# Shaping a minibinder against a CBM2 domain-containing protein

The target is a CBM2 domain-containing protein from the FCB group of bacteria: MKKTVVFAVLSVLAVVSCGESSSNPSGPTGWNNGNWTGETASSIPITFTLNHPTITDWTITVSHDYADTTDTRTILCSSLTIADDSTFSWSDSVDHDTLKYSFSFSGTFFTGDSLMGLWDSTVYYDLSSGSGGIDELGGSWTAGGPE

The starting design is a helical minibinder of 72 residues: RRRNQTAEAVEEALRRLDALRRRAAADPGASPETVRFLELAARFLARMIELGLPDEDLESAADKIEKNYDKL

Predicted structure:
Amino acid sequence: MKKTVVFAVLSVLAVVSCGESSSNPSGPTGWNNGNWTGETASSIPITFTLNHPTITDWTITVSHDYADTTDTRTILCSSLTIADDSTFSWSDSVDHDTLKYSFSFSGTFFTGDSLMGLWDSTVYYDLSSGSGGIDELGGSWTAGGPE
Amino acid sequence: RRRNQTAEAVEEALRRLDALRRRAAADPGASPETVRFLELAARFLARMIELGLPDEDLESAADKIEKNYDKL
Repeated sequence: MKKTVVFAVLSVLAVVSCGESSSNPSGPTGWNNGNWTGETASSIPITFTLNHPTITDWTITVSHDYADTTDTRTILCSSLTIADDSTFSWSDSVDHDTLKYSFSFSGTFFTGDSLMGLWDSTVYYDLSSGSGGIDELGGSWTAGGPE
Repeated sequence: RRRNQTAEAVEEALRRLDALRRRAAADPGASPETVRFLELAARFLARMIELGLPDEDLESAADKIEKNYDKL
């Protein structure tokens, strides 16, 4: 494992997710249900629908560059439940031939109208050409409720 | 694409958060919601710094934290 930082970030997000066992439900008192829009710090669009306590159709499109390839993927989380402390997380991984994809996101509703979160997208590649490695994207994201 | 996290950006993001904390401490009308918001913001920024996120993420987070604070 030459690039374990990605899995450490994913593990941190997963630990935050596992910490959703709330000891103090101090979330927002109002929720702005509907279609939310957001973006990463680099302006990649994010959309989802909030029907508290459920987030549906959380969607992002990311592009990875590796081995002379631009690999563009749309990530869809069809449904997840927000914890009592107003946090949420999701992760998925997919093996496709010699490629391994990992994606995760998390967030915290700071108010019923706003949230901030983290995301990570990773491609592990070990191509028959002998080219191998990891391409990692990630950072922060924010979103606001329906206008 | 990853970019470097610089000490200058870390310090600036922390100064911007600290300025909001001082504003809240000086405001006799600051609510428990404001205190909770600033605590969450501090933890979020600290996680970003610990993860080595680039200057762009730190700047964006500071901007959004300030914007949301002003809505409280």

The site lies mostly on the target's strands. Phe110, Met116, Gly117 and Leu118 form a largely nonpolar patch, accompanied by the more polar stretches from Glu39 to Ala41 and from Gly139 to Ala143, and by a loop around Ser26. The binder meets this surface with its second and third helices. Every structure here comes from a model, and every effect on binding is a prediction from evaluating those structures, with nothing measured.

Each mutant is made from the current lead, the best design so far, and compared with it.

## Helices 2 and 3 over the nonpolar patch

The first mutant pairs Leu40→Met in helix 2 with Asn68→Arg in helix 3, and it is disfavored by the calculation. Leu40 rests against the target's Thr108 and Phe110, while methionine keeps only Phe110. Arg68 trades asparagine's hydrogen bond to target Ser114 for one to Thr111 and a salt bridge with Asp113, and the binder shifts. The new polar contacts may not repay the lost packing, but neither mutation can be blamed alone. The starting design remains the current lead.

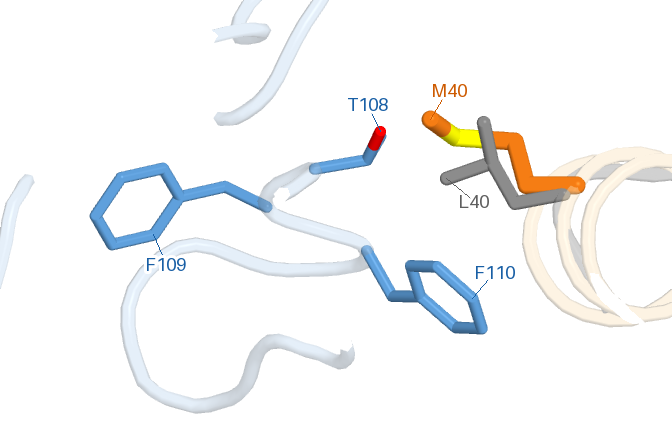
Leu40→Met near target Thr108, Phe109 and Phe110, with the old binder laid onto the new pose, the old side chain in gray, the new one in orange and target residues in blue. In every panel, a dashed line is a polar contact in that particular model; the text counts only contacts that most of the models share.

Ala41→Leu, in the binder's helix 2, is strongly disfavored. The alanine only grazes target Phe110, and with leucine the model finds no reliable placement for the binder. A light contact can look like room to grow, but a methyl group may be about all that fits here.

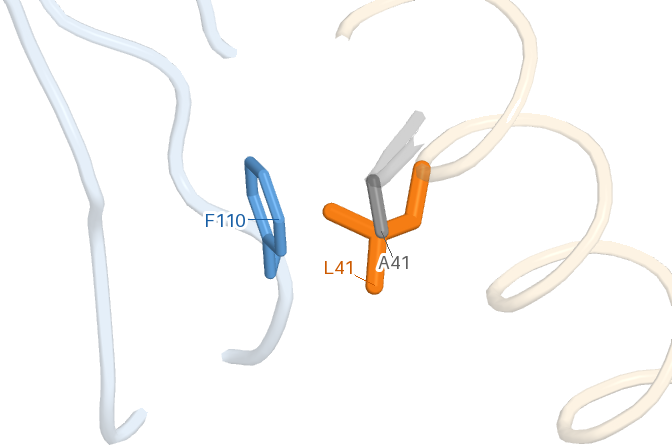
Binder Ala41→Leu beside target Phe110, with the mutant laid onto the earlier design's pose.

One turn along the helix comes Phe44→Ile, which the calculation disfavors by a wide margin. The phenylalanine ring spans the target's Phe110, Met116, Gly117 and Leu118, whereas isoleucine reaches only Met116 and Gly117. The binder moves, bringing its Met48 against target Leu118 and costing its Asp57 a hydrogen bond to target Ser140. Both side chains are hydrophobic, so the patch probably needs the breadth and flatness of the ring.

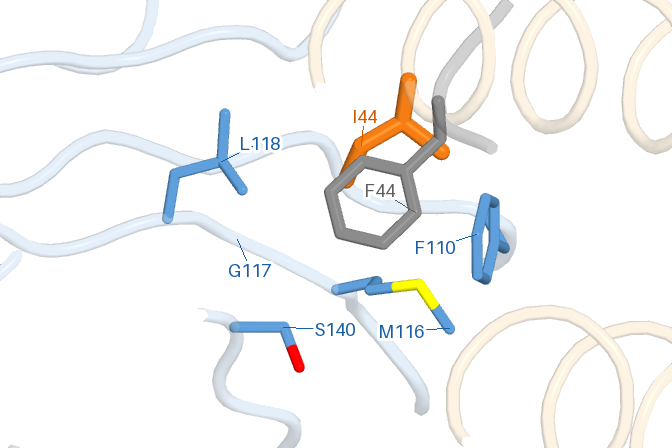
Phe44→Ile with target Phe110, Met116, Gly117, Leu118 and Ser140.

Glu56→Tyr and Lys64→Tyr, made together in helix 3, are heavily disfavored. In the current lead, Glu56 lies against target Ala41 and Lys64 against target Met116 and Thr142. The mutant has no trustworthy pose, so there are no new contacts to explain the result or to show which tyrosine is responsible.

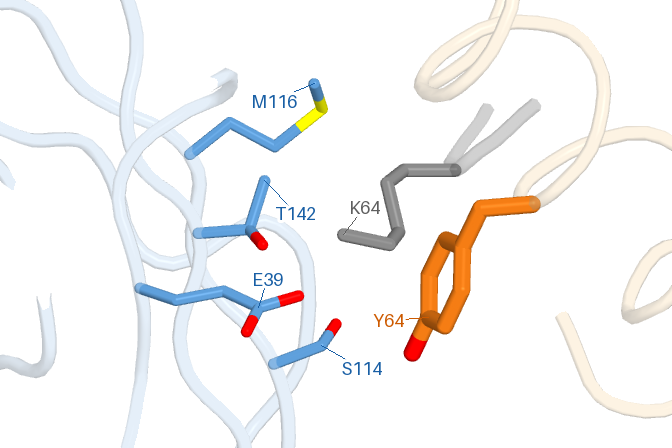
Lys64→Tyr, laid onto the earlier design's pose, with target Glu39, Ser114, Met116 and Thr142.

## The C-terminal tip and the length of helix 2

Leu72→Val changes the binder's C-terminal residue and is favored by the calculation. Leucine and valine both just brush target Thr111, so the contacts do not reveal why the shorter, branched side chain does better. This mutant becomes the current lead, and Val72 is carried forward.

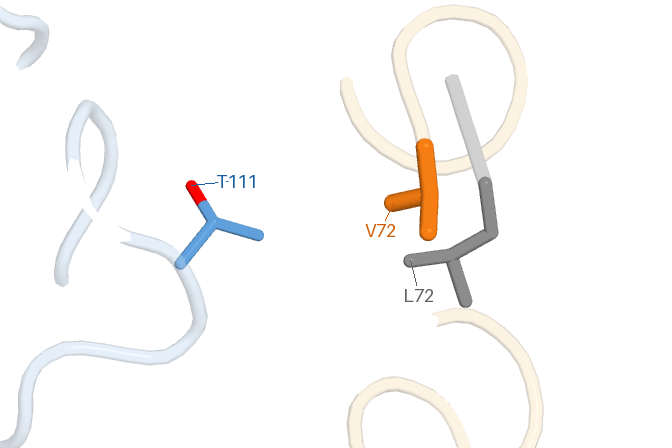
Leu72→Val next to target Thr111.

At the end of helix 2, Leu51→Phe is strongly disfavored. Leucine makes glancing contact with target Leu118, and the ring finds no lasting partner. The binder settles differently, with gains that include a hydrogen bond from its Arg47 to target Ser106 and packing of its Met48 against Leu118. Meanwhile, its Glu56 and Asp57 leave target Ala41, and Glu56 also leaves Ser42. The extra bulk seems to disturb the fit of helix 3 without adding a contact of its own.

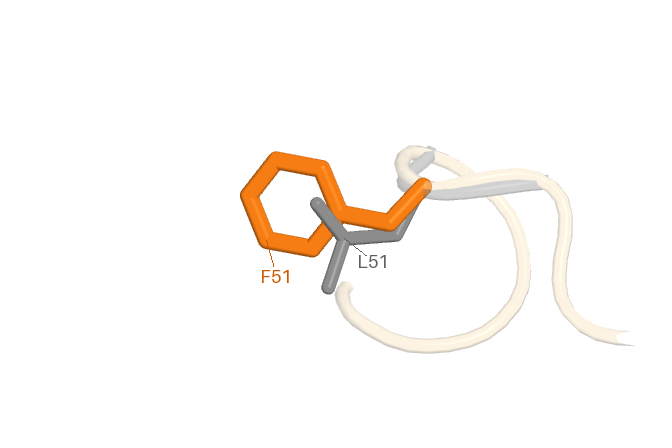
Leu51→Phe, with the old binder laid onto the new pose and no target residue near enough to draw.

Back at binder position 41, the calculation sharply disfavors Ala41→Asn. Alanine's faint contact with target Phe110 again gives way to a complex that cannot be modelled with confidence. A nonpolar and a polar replacement have now fared alike, which points to size as the likely problem.

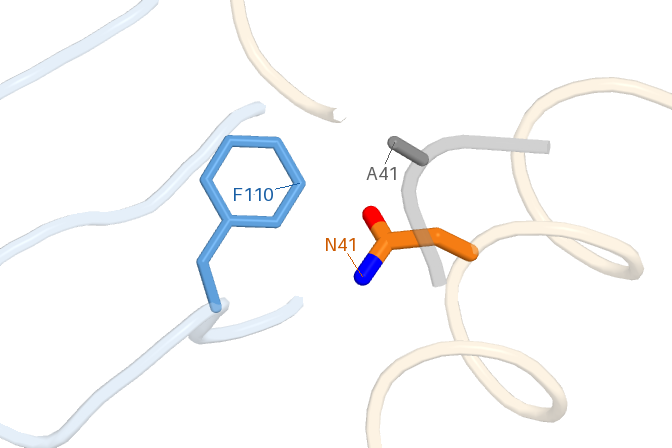
Binder Ala41→Asn beside target Phe110.

Glu33→Asp, near the start of helix 2, is also strongly disfavored. Neither residue holds a steady contact with the target, yet the pose changes, and the binder's Glu56 and Asp57 lose their packing around target Ala41. Contacts at position 33 do not explain this. Aspartate keeps the charge but is generally a poorer helix former, so an effect on the binder's own shape is one possibility.

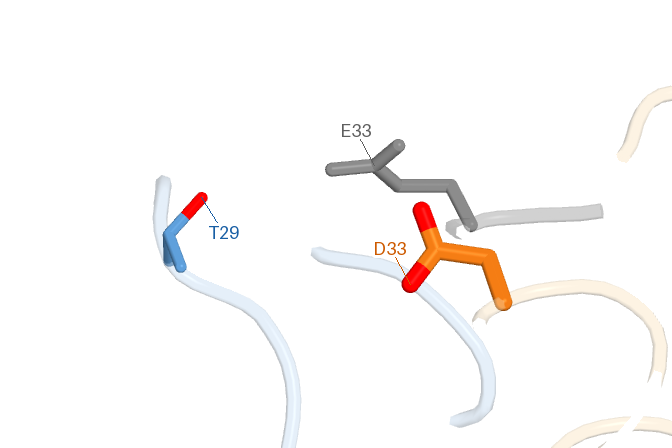
Glu33→Asp with target Thr29.

## The face of helix 3 and the start of helix 2

Ser60→Phe, in the middle of helix 3, is favored by the calculation. Serine touches only target Ala41, while the ring spreads across the target's Glu39, Thr40, Ala41, Ser140, Trp141 and Thr142. As the binder adjusts, its Asn68 settles against target Ser114, and its Glu56 and Asp57 give up their packing around target Ala41.

That same packing is lost in some disfavored mutants, so it is evidently dispensable here, perhaps because the ring takes over the job. Even polar residues offer backbone and side-chain carbons for an aromatic ring to lie on. Phe60 joins Val72 in the current lead.

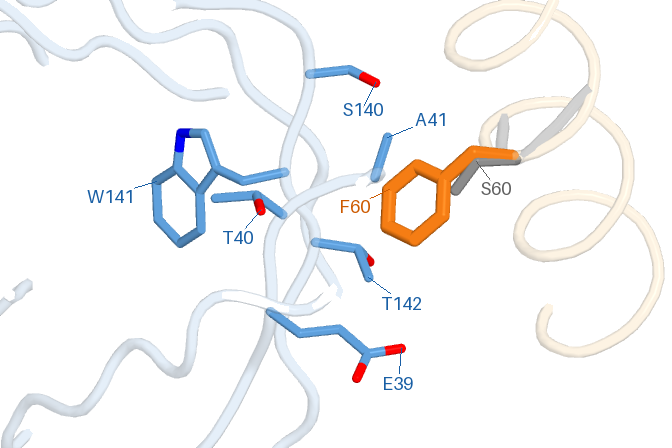
Ser60→Phe with target Glu39, Thr40, Ala41, Ser140, Trp141 and Thr142.

The next mutant, Glu33→Phe, is disfavored by a large margin. In the current lead, Glu33 skims target Thr29, and the ring makes similarly tenuous contact with Pro25, Gly27 and Phe110. In the altered pose, binder Asn68 gains a hydrogen bond to target Ser114, but binder Arg36 loses its packing against Gly27 and Pro28 and its hydrogen bond to the Phe110 backbone. Both replacements for Glu33 move the binder, suggesting that glutamate helps indirectly to position this end of the helix.

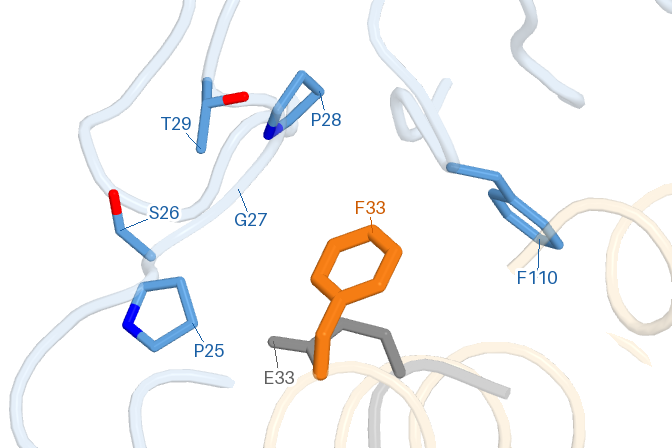
Glu33→Phe with target Phe110 and the stretch from Pro25 to Thr29.

Lys64→Phe and Asn68→Val arrive together in helix 3, and the calculation favors the pair. Lys64 has a salt bridge with target Glu39 and lies along Met116 and Thr142. Phenylalanine gives up the salt bridge, keeps the packing and extends it to the target's Phe110, Ser114 and Leu115. Val68 sits against Ser114, as asparagine does. The binder shifts so that its Ala61 meets target Met116, while its Arg36 loses its contacts with Gly27, Pro28 and the Phe110 backbone.

Wider coverage of the nonpolar patch is a plausible reason, although neither mutation is tested alone. The earlier tyrosine at position 64 came with a different partner mutation, so the two rings cannot be compared directly. Phe64 and Val68 both enter the current lead.

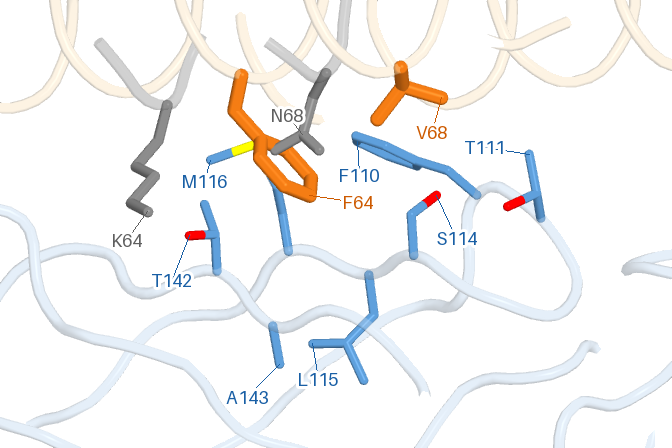
Lys64→Phe and Asn68→Val with target Phe110, Thr111, Ser114, Leu115, Met116, Thr142 and Ala143.

## The loops and the rim of the interface

In the loop between helices 2 and 3, Leu53→Gly is disfavored. Leucine by now only lightly touches target Leu118, and glycine makes no stable contact, though binder Phe37 picks up target Thr111. Since so little direct contact is lost, the cost may come from a more flexible loop or poorer packing within the binder.

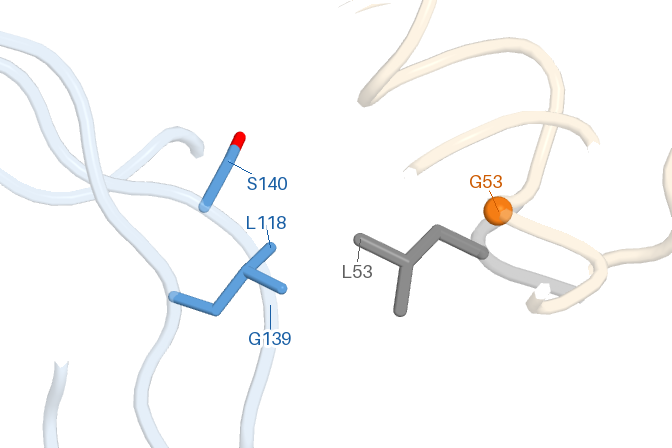
Leu53→Gly with target Leu118, Gly139 and Ser140.

Arg2→Lys, near the binder's N-terminus, leaves the prediction essentially unchanged. Neither side chain engages the target consistently, and both carry a positive charge. The current lead keeps Arg2.

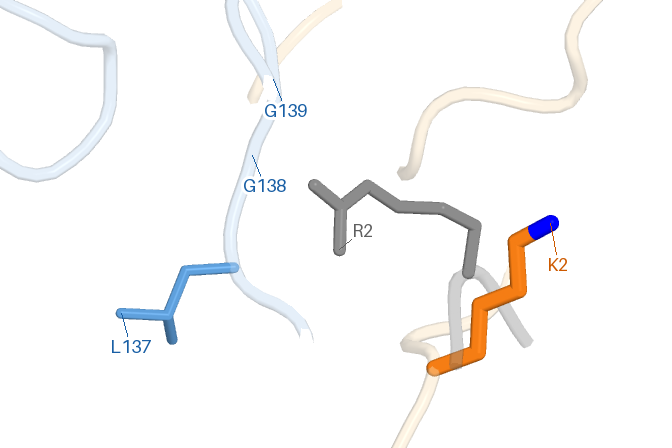
Arg2→Lys with target Leu137, Gly138 and Gly139.

With Glu56→Gln in helix 3, the calculation shows no clear preference. Glutamate has only marginal contact with target Ala41, while glutamine forms a hydrogen bond to that residue's backbone. A bond at the rim may do little more than replace one to water, which could explain why it brings no predicted gain. The mutation is not kept.

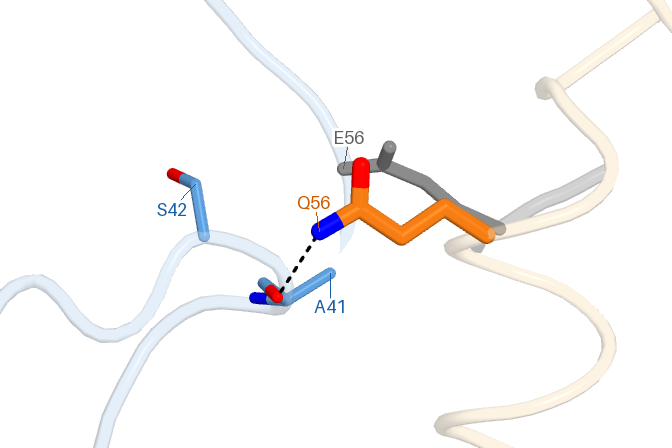
Glu56→Gln with target Ala41 and Ser42.

The binder's Glu39→Asp, in helix 2, comes out about neutral and is also left behind. Neither residue has a persistent partner on the target. The same substitution is costly at position 33, so how conservative a mutation is depends on where it sits.

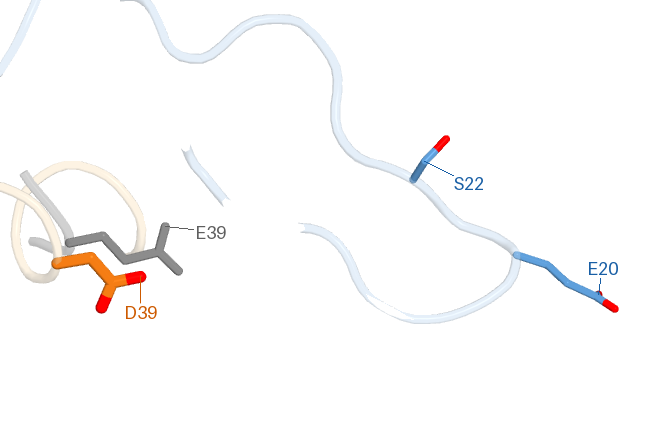
Binder Glu39→Asp with target Glu20 and Ser22.

Combining Phe37→Pro with Glu39→Thr in helix 2 gives a mutant that the calculation disfavors. Phe37 leans on target Phe110, whereas proline scarcely reaches Phe110 and Thr111. Position 39 still has no steady contact. The binder repositions, with its Arg36 hydrogen-bonding to the backbone of target Phe109 and its Leu40 meeting Thr108. Proline is the likelier culprit, since it removes an aromatic contact and can distort a helix, but the pairing leaves that unproven.

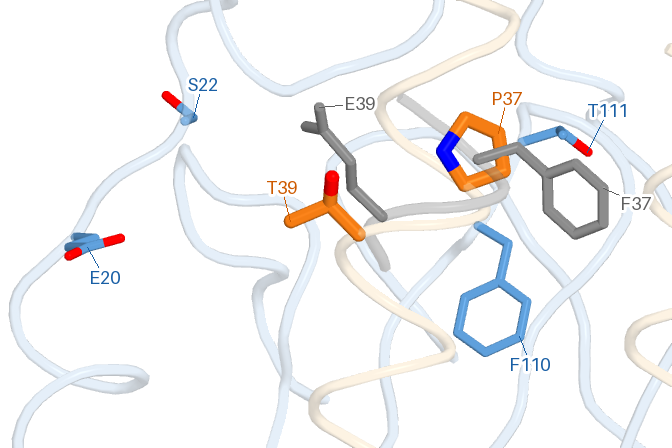
Binder Phe37→Pro and Glu39→Thr with target Glu20, Ser22, Phe110 and Thr111.

## The whole interface

The best design overall carries Ser60→Phe, Lys64→Phe, Asn68→Val and Leu72→Val. The calculation strongly favors it over the starting design, and its interface is predicted with confidence.

Its sequence is: RRRNQTAEAVEEALRRLDALRRRAAADPGASPETVRFLELAARFLARMIELGLPDEDLEFAADFIEKVYDKV

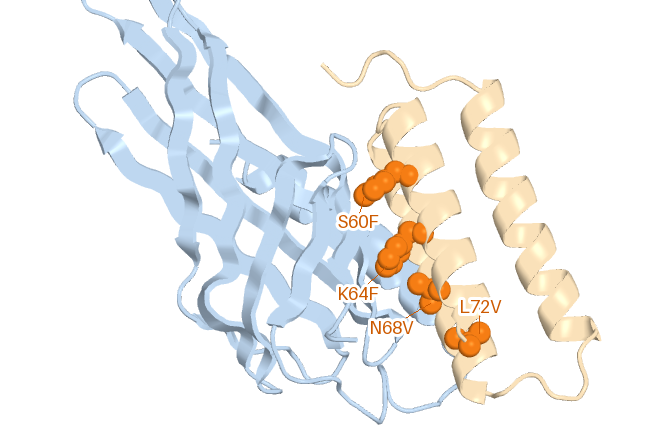
The final complex, with the target in pale blue, the binder in pale orange and the side chains that differ from the start as orange spheres.

The predictions favor a binder that covers this target's strands with broad hydrophobic side chains. On helix 2, Phe37, Leu40 and a small Ala41 gather around target Phe110, while Phe44 stretches from there to Leu118. On helix 3, Phe60 bridges the target segments around Thr40 and Trp141, and Ala61 meets Met116. Phe64, favored together with Val68, lies across the target's Phe110, Met116 and Thr142. Hydrogen bonds flank this core, from binder Asp57 to target Ser140 and from binder Arg36 to the backbone of target Pro25.

The calculations argue against enlarging binder Ala41, replacing the ring at position 44 with isoleucine and, less certainly, putting proline at 37. They also prefer Glu33, Leu51, Leu53 and Val72 to the alternatives tried, even though these residues hardly touch the target. Added polar contacts at the rim show no clear predicted benefit. The most readily explained gains come with aromatic rings on helix 3, at positions that already face the target and have more surface within reach.